Designing a minibinder for an MmcQ/YjbR family protein

The target is an MmcQ/YjbR family DNA-binding protein from the Terrabacteria group, or possibly one domain of it.

Target sequence: MAVTLEDVRAVALAFPETVEAPSGYGFGPTWRTRNGMFAWQRTPTEADLTQLSEQGRSWPDGDAIAVRTDGLDEKAALLETFPGVFFTIPHFEGWSSVLVRLDAIDATHLGEVLTDSWLLKAPKRVAAAWLAAHPER

Starting binder, 70 residues in three helices: NKFRKRKEKRKKKNEEDQLADMMEEIDELLTGFIEFFKQVAKNGGNGKMTKEEREQFRSLMEQFLEVLSQ

Predicted complex (target, then binder):
């Protein structure tokens, strides 16, 4: 079942020491810890659209968010395994962040992706406490 | 568990990966900042930002300064 930005907000704000702020992209939300953003709404810039068009691509319909991954190998694996859910753009070349189509991801997968991204940005003691409280993860 | 082991492994990665992560965040904040002002310009007006726009601008600046303080 597809998710909405409100579903993303609910999951993100349940993480400790996480706040919502404006992203600048259509005044949409960013979710961040003191160490930086781990999820943010992303809309295409004119440059994004031009670069995608040069590749014969377009920005997918619906809302999208960006999340962090634990490196380029993990990003590539997500793109290869779930190409209808995750996408990337020329602006993100060389970066471990990846874009997520909210119309295509289900709630369980969204939770996993947001948790993985938040763990990368959570302060170390906070992440350790969270993992201790969620041993099945 | 898997997430703890990955976090420990990332902790041992070189400083180049950490710098790239920070530069990515700075880039996205700057790009978002530019898009914010494009939207303000499209909203028109007499050259003054609305209250809501001023609050968003302040928040974007605070986020940028927070990244630089890391």
């Amino acid at each position: 079942m597809a998710v909405t930005l409100e579903d993303v907000r609910a999951v993100a704000l349940a993480f400790p020491e996480t706040v919502e702020a404006p992203s600048g992209y259509g005044f949409g939300p960013t979710w961040r810890t003191r160490n930086g953003m781990f999820a943010w709404q992303r809309t295409p810039t004119e440059a994004d659209l031009t670069q995608l068009s040069e590749q014969g691509r377009s920005w997918p319909d619906g809302d999208a968010i960006a999340v962090r991954t634990d490196g380029l190998d993990e990003k590539a694996a997500l793109l290869e395994t779930f190409p209808g859910v995750f996408f990337t753009i020329p602006h993100f070349e060389g970066w471990s962040s990846v874009l997520v189509r909210l119309d295509a991801i289900d709630a369980t997968h969204l939770g996993e992706v947001l948790t993985d991204s938040w763990l990368l940005k959570a302060p170390k003691r906070v992440a350790a406490a969270w993992l201790a409280a969620h041993p099945e993860r | 568990n898997k997430f703890r082991k990955r976090k420990e492994k990332r902790k041992k990665k070189n400083e180049e990966d950490q710098l790239a992560d920070m530069m990515e965040e700075i880039d996205e904040l700057l790009t978002g900042f530019i898009e914010f002002f494009k939207q303000v310009a499209k909203n028109g007006g007499n050259g003054k930002m609305t209250k809501e726009e001023r609050e968003q601008f302040r928040s974007l600046m605070e986020q940028f300064l927070e990244v630089l303080s890391q």

The site centres on the target's strands and loops, with aromatic residues such as Tyr25, Trp40 and Trp95 alongside basic Arg42, Arg68 and Lys121. The binder's second helix lies here, with its third near the target's Phe27 and its first near the target's Asp116. All structures and binding effects below, however plausible, are computed rather than measured. Each round mutates the current lead, the best binder so far, and is compared with it.

Round 1. Should A20R with G32M be considered a gain-of-binding variant? Prediction: yes, it gains binding. Binder Gly32, in the second helix, only grazes the target's Gly24 and Tyr25, whereas methionine rests against Ser23, Tyr25, Met37 and Trp40. Its flexible, nonpolar chain plausibly fills space that glycine leaves empty. Binder position 20 also gains a contact, with the target's Trp95, so either mutation may contribute. This variant becomes the current lead.

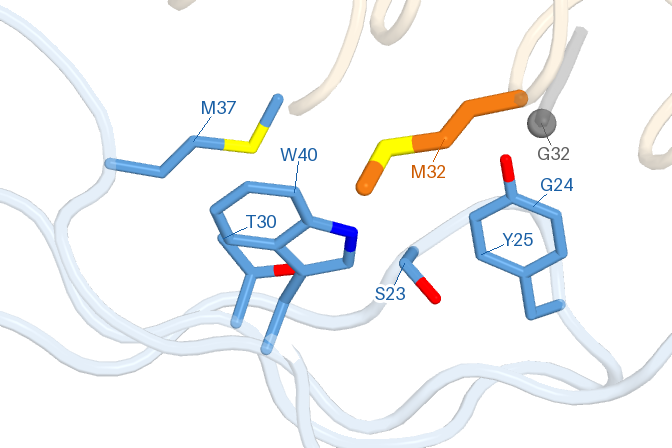
G32M near target Tyr25, Met37 and Trp40, with the old side chain gray, the new one orange and target residues blue. Dashes in these pictures mark polar contacts in a single prediction; the description keeps to bonds found in a majority of the models.

Round 2. Does the M23L, T50N, E52K variant hold on to the target more tightly? Prediction: seemingly yes. Binder Lys52, in the third helix, reaches the target's Phe27, which glutamate does not; lysine's long chain can lie along an aromatic ring. Binder Leu23 touches the target's Trp95 less than methionine does, and loop position 50 makes no lasting contact either way. The source of the gain is uncertain, and all three mutations carry forward.

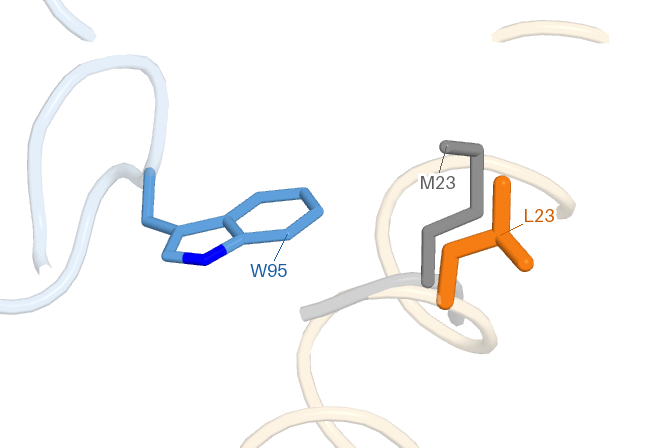
M23L beside target Trp95.

Round 3. What consequence do R6A, R20Y and Q56F have for binding? Prediction: binding becomes weaker. Binder Phe56 spreads over the target's Pro22 to Tyr25 and Phe27, but gives up glutamine's hydrogen bond to the Gly24 backbone. Binder Tyr20 only brushes the target's Trp95, and position 6 has no stable contact before or after. The binder shifts, and its Glu28 loses the target's Tyr25, so the bulky ring may be disturbing the fit.

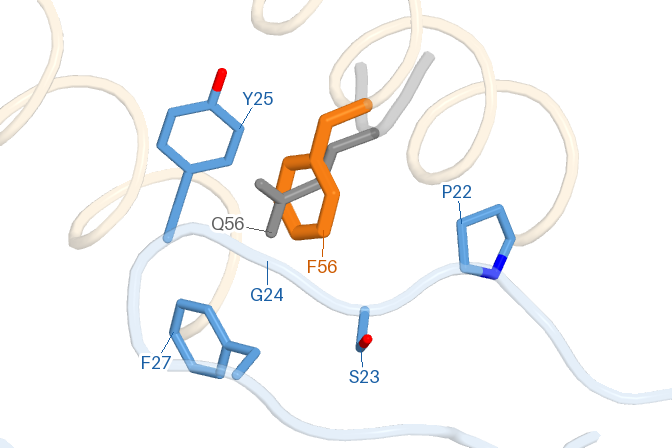
Q56F with target Pro22, Ser23, Gly24, Tyr25 and Phe27.

Round 4. Hypothetically, would E24L, E53Q and L60E make this binder worse or better at binding? Prediction: much worse. Binder Glu24, in the second helix, forms a salt bridge with the target's Arg68 and hydrogen bonds with Ser96 and Ser97. Leucine keeps only the contact with the target's Trp95, a likely cause of the loss. Binder position 53 also loses a faint contact with the target's Phe27, and position 60 trades the target's Ser23 for Tyr25 as the binder moves.

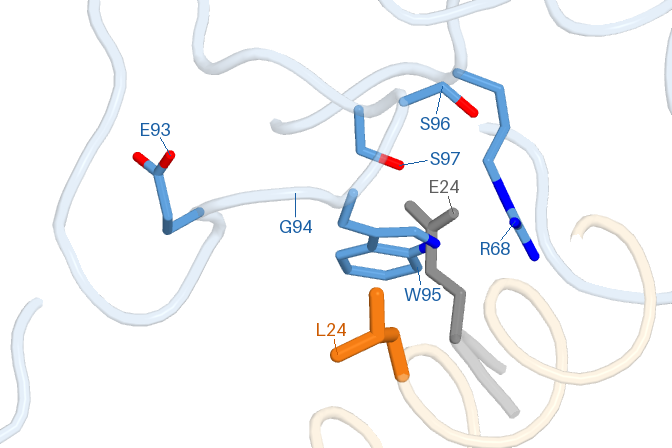
E24L with target Arg68, Trp95, Ser96 and Ser97.

Round 5. Should F3Q, D27E and Q63R together count as a gain of binding? Prediction: no, they lose a great deal. The binder docks differently. Its Asp27 hydrogen-bonds to the target's His91 and Trp95, but the longer glutamate finds no partner. Binder position 3 loses the target's Phe82, and position 63 leaves the target's Ser23 and Arg32 for the backbone of His91 and Glu93. Such a rearrangement obscures which mutation is responsible.

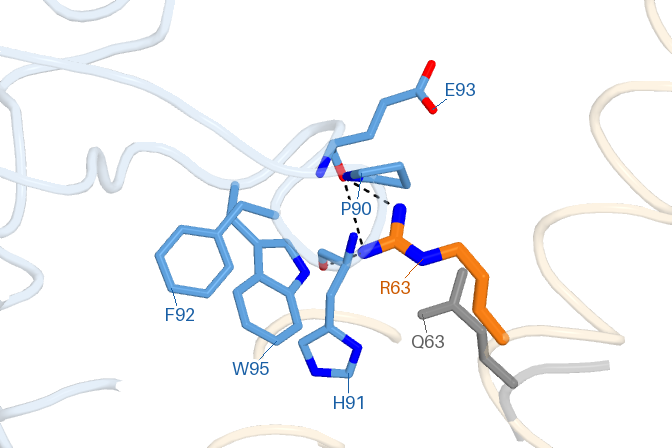
Q63R near target His91 and Glu93, with the old binder overlaid on the new pose.

Round 6. Does the R20T, K52W variant hold the target more tightly? Prediction: seemingly not; its grip loosens sharply. Short binder Thr20 loses arginine's contact with the target's Trp95, while binder Trp52 lies on the target's Gly24 and Tyr25 instead of Phe27. The pose shifts, breaking the salt bridge between binder Glu25 and target Lys121. Lost reach, added bulk or both could be at fault.

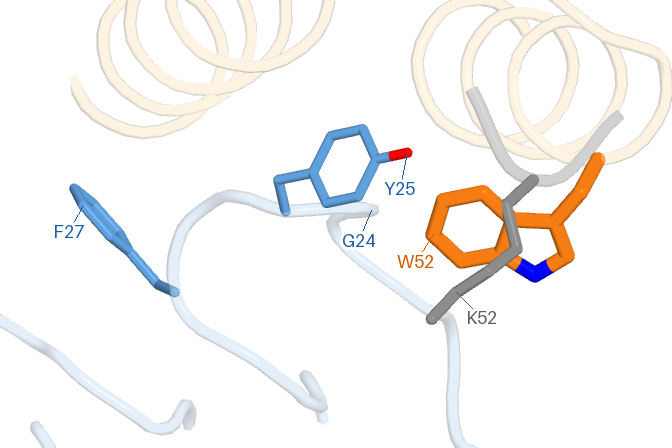
K52W with target Gly24, Tyr25 and Phe27.

Round 7. What do R20Y and Q56E do to binding? Prediction: it becomes far weaker. Binder Tyr20 retains contact with the target's Trp95 and adds Gly94. Binder Glu56 still touches the target's Gly24, but loses the backbone hydrogen bond and the packing against Ser23 and Phe27, and the binder slips. A negative charge may suit this patch poorly, although R20Y is also present in round 3 and cannot be excluded.

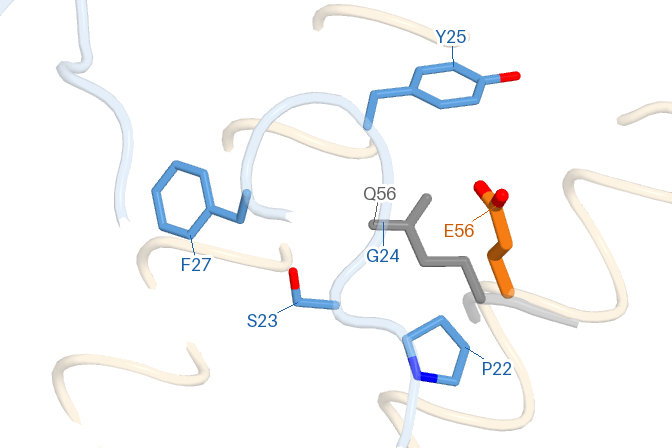
Q56E with target Ser23, Gly24 and Phe27.

Round 8. Would E28F, E35D and S59D make binding worse or better? Prediction: far worse. Binder Glu28 hydrogen-bonds to the target's Tyr25 and Trp40 and pairs with Arg42. Phenylalanine packs against the target's Phe27, Thr30, Met37 and Trp40 but cannot replace those bonds, suggesting that this aromatic pocket needs a polar partner. In the shifted pose, binder Asp35 also loses the target's Thr45, and Asp59 lacks serine's hydrogen bond to the target's Ser23.

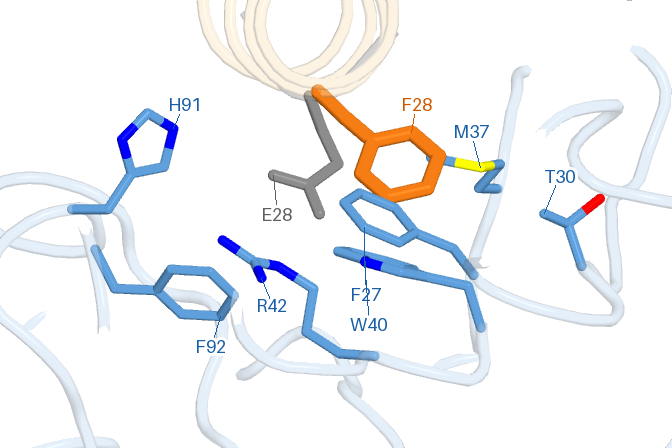
E28F with target Phe27, Met37, Trp40 and Arg42.

Round 9. Is F3P with Q56V a gain-of-binding variant? Prediction: yes, binding improves. Binder Val56 gives up the hydrogen bond to the target's Gly24 and settles against Pro22 and Phe27. That bond is apparently dispensable, and a compact nonpolar group may fit better than phenylalanine or glutamate. Binder Pro3 loses the target's Phe82, while nearby binder Arg6 gains salt bridges to the target's Asp70 and Glu74. Both mutations join the current lead.

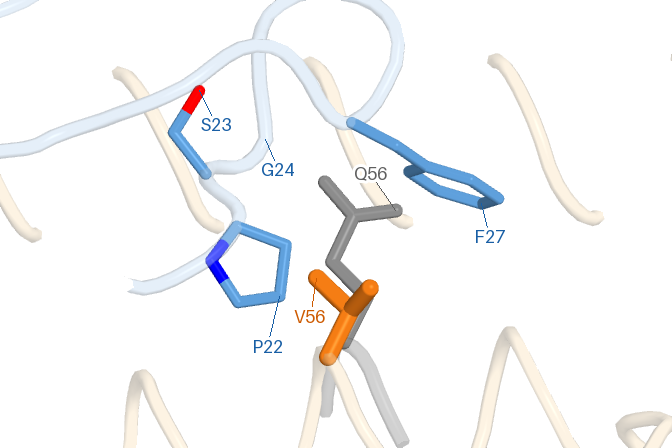
Q56V with target Pro22, Ser23, Gly24 and Phe27.

Round 10. Does the L29I, F36I, S59L variant grip more tightly? Prediction: seemingly not; its hold is much looser. Binder position 29 loses the target's Met37, while positions 36 and 59 keep the target's Phe27 and Pro22, respectively. The binder shifts, and its Arg6 and Arg10 lose their polar contacts. Isoleucine branches close to the backbone and might disturb helix packing, but the contacts give no clear explanation.

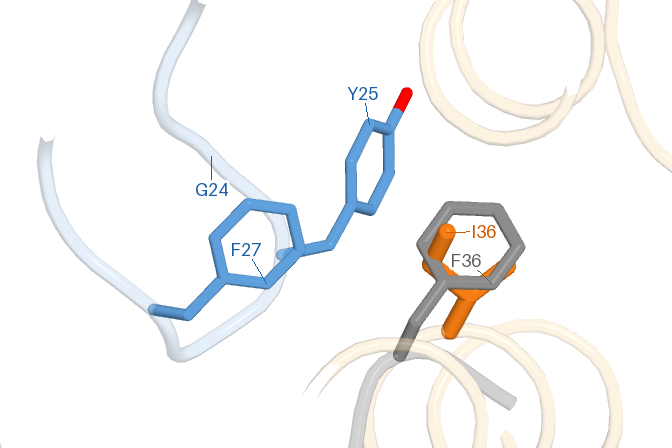
F36I with target Gly24, Tyr25 and Phe27.

Round 11. What effect do R6H, T31V and K52N have on binding? Prediction: essentially none. Binder His6 loses the salt bridges to the target's Asp70 and Glu74, and Asn52 scarcely reaches the target's Phe27. Binder Val31, similar in shape to threonine, stays on the target's Tyr25 and exchanges a hydrogen bond to His91 for packing. These lost interactions appear inessential, and the current lead stays.

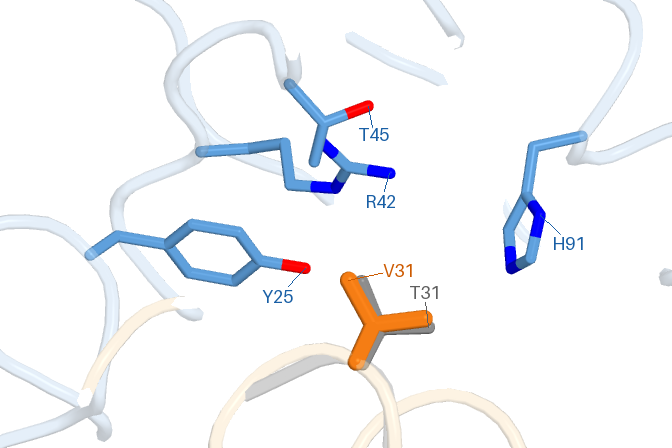
T31V with target Tyr25 and His91.

Round 12. Would E24F, D27I and L60H make the binder worse or better? Prediction: considerably worse. Binder Phe24 packs against the target's Trp40, Phe92, Trp95 and Ser97 but loses glutamate's salt bridge and hydrogen bonds. Binder Ile27 likewise touches the target's Trp95 without bonding to it or His91. Binder His60 leaves the target's Ser23 for Phe27 and the Pro22 backbone, and the pose moves. As in round 4, nonpolar contact seems a poor substitute for the acidic network.

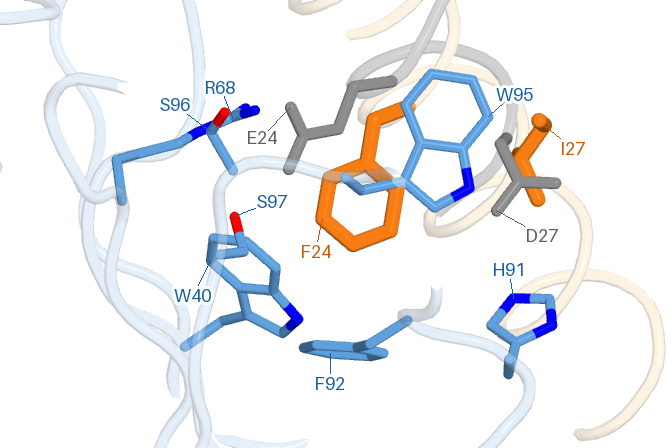
E24F and D27I with target Arg68, His91, Trp95, Ser96 and Ser97.

Round 13. Should R4Q with R6I be considered a gain of binding? Prediction: no, binding is about neutral. In the binder's first helix, position 4 loses the target's Arg137 and position 6 loses Asp70 and Glu74. Neither replacement finds a lasting partner. Solvent-exposed salt bridges often contribute little, which may apply here. Neither mutation is kept.

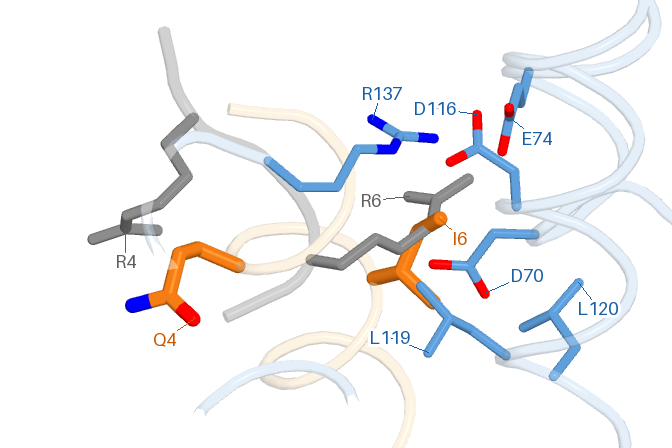
R6I and R4Q with target Asp70, Glu74 and Arg137.

Round 14. Does the R4Q, K9R variant hold on more tightly? Prediction: seemingly not; its grip stays similar. Binder position 4 again lets go of the target's Arg137, and position 9 keeps its positive charge without engaging the target. Binder Arg6 loses its salt bridges even though it is unchanged, another sign that they matter little. The current lead remains.

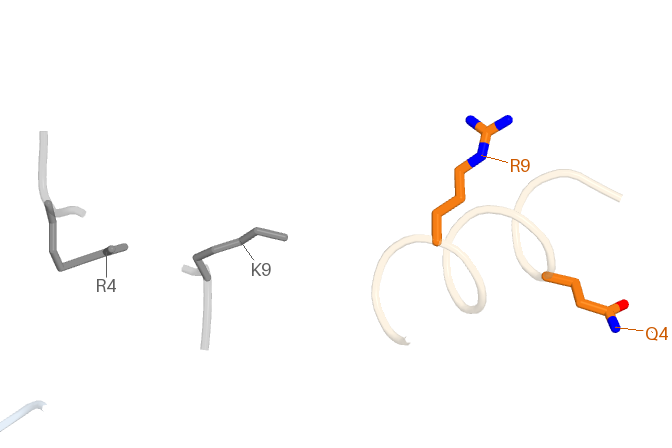
R4Q and K9R, with the old binder overlaid on the new pose and no target residue near enough to draw.

Round 15. What consequence do R6I, K7Y and F36L have for binding? Prediction: binding becomes stronger. Binder Lys7 has no stable partner, but tyrosine lies against the target's helical Lys124, Ala127, Ala128 and Leu131, a largely nonpolar surface suited to a ring. Binder Ile6 replaces salt bridges with packing on the target's Asp70, Asp116 and Leu120, and Lys2 pairs with the target's Glu74 and Asp116. Binder Leu36 retains little contact with the target's Phe27. Since R6I brings no gain in round 13, Tyr7 plausibly helps seat the helix, though it is never tested alone. All three carry forward.

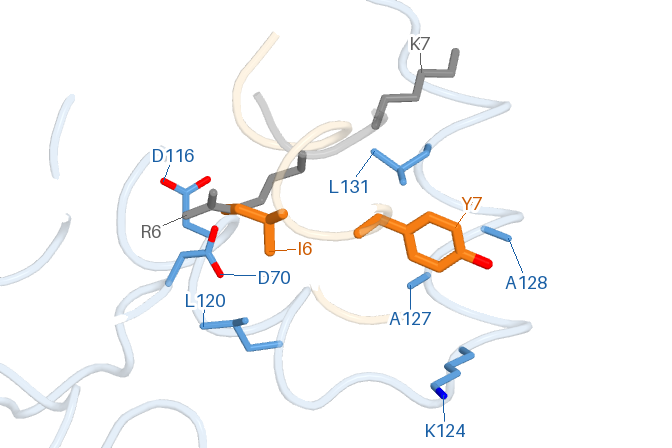
R6I and K7Y with target Asp116, Leu120, Lys124, Ala127, Ala128 and Leu131.

Round 16. Would R4Q and R10Q make binding worse or better? Prediction: worse. Binder Arg10 hydrogen-bonds to the backbone of the target's Leu119 and Ala122 and rests on Leu120; shorter, uncharged glutamine does neither. Binder Lys2 also loses its salt bridges. Position 4 gives up only a faint contact with the target's Leu131, and R4Q appears tolerated in earlier rounds, making R10Q the likelier cause.

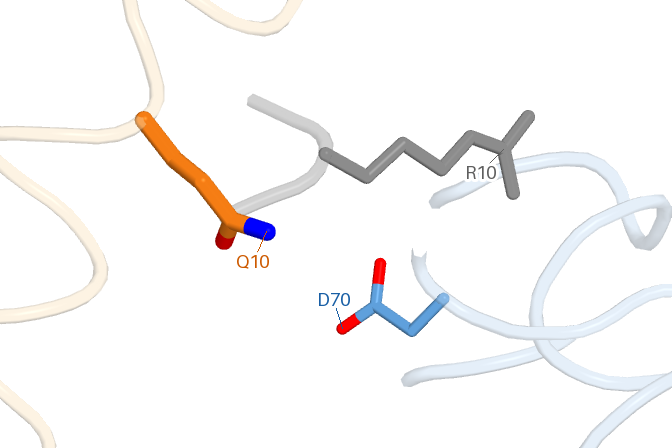
R10Q near target Asp70, with the old binder overlaid on the new pose.

The best design is that of round 15, with a confidently modelled interface and much stronger predicted binding than the start. It carries F3P, R6I, K7Y, A20R, M23L, G32M, F36L, T50N, E52K and Q56V.

Final binder: NKPRKIYEKRKKKNEEDQLRDMLEEIDELLTMFIELFKQVAKNGGNGKMNKKEREVFRSLMEQFLEVLSQ

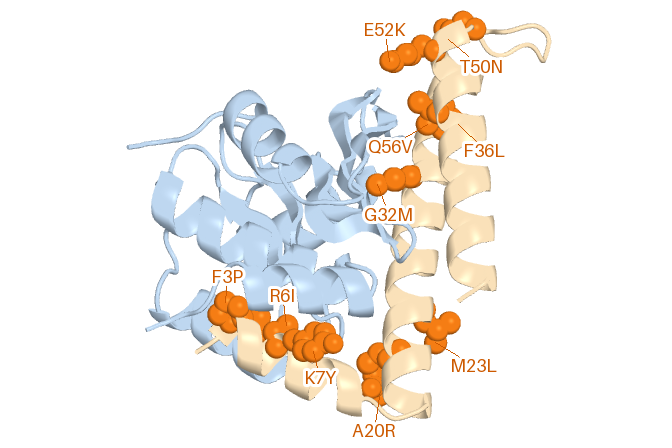
The final complex, with the target pale blue, the binder pale orange and side chains that differ from the start as orange spheres.

What does this target want? Because mutations come in groups, individual roles are inferences. The predictions favor an acidic second helix: binder Glu24 for the target's Arg68, Ser96 and Ser97, Glu25 for Arg68 and Lys121, Asp27 for His91 and Trp95, and Glu28 for Tyr25, Trp40 and Arg42. Beside these, they favor flexible, nonpolar binder Met32 against the target's Met37 and Trp40, and retaining binder Leu29 and Arg20, though the latter has no steady final contact.

On the flanks, they favor compact binder Val56 against the target's Pro22 and Phe27, aromatic Tyr7 against the target's Ala127 and Leu131, and Arg10 bonding to the target's backbone. Salt bridges from binder position 6 appear optional. The predictions disfavor nonpolar replacements at binder positions 24, 27 and 28, bulky rings at 52 and 56, and an acid at 56.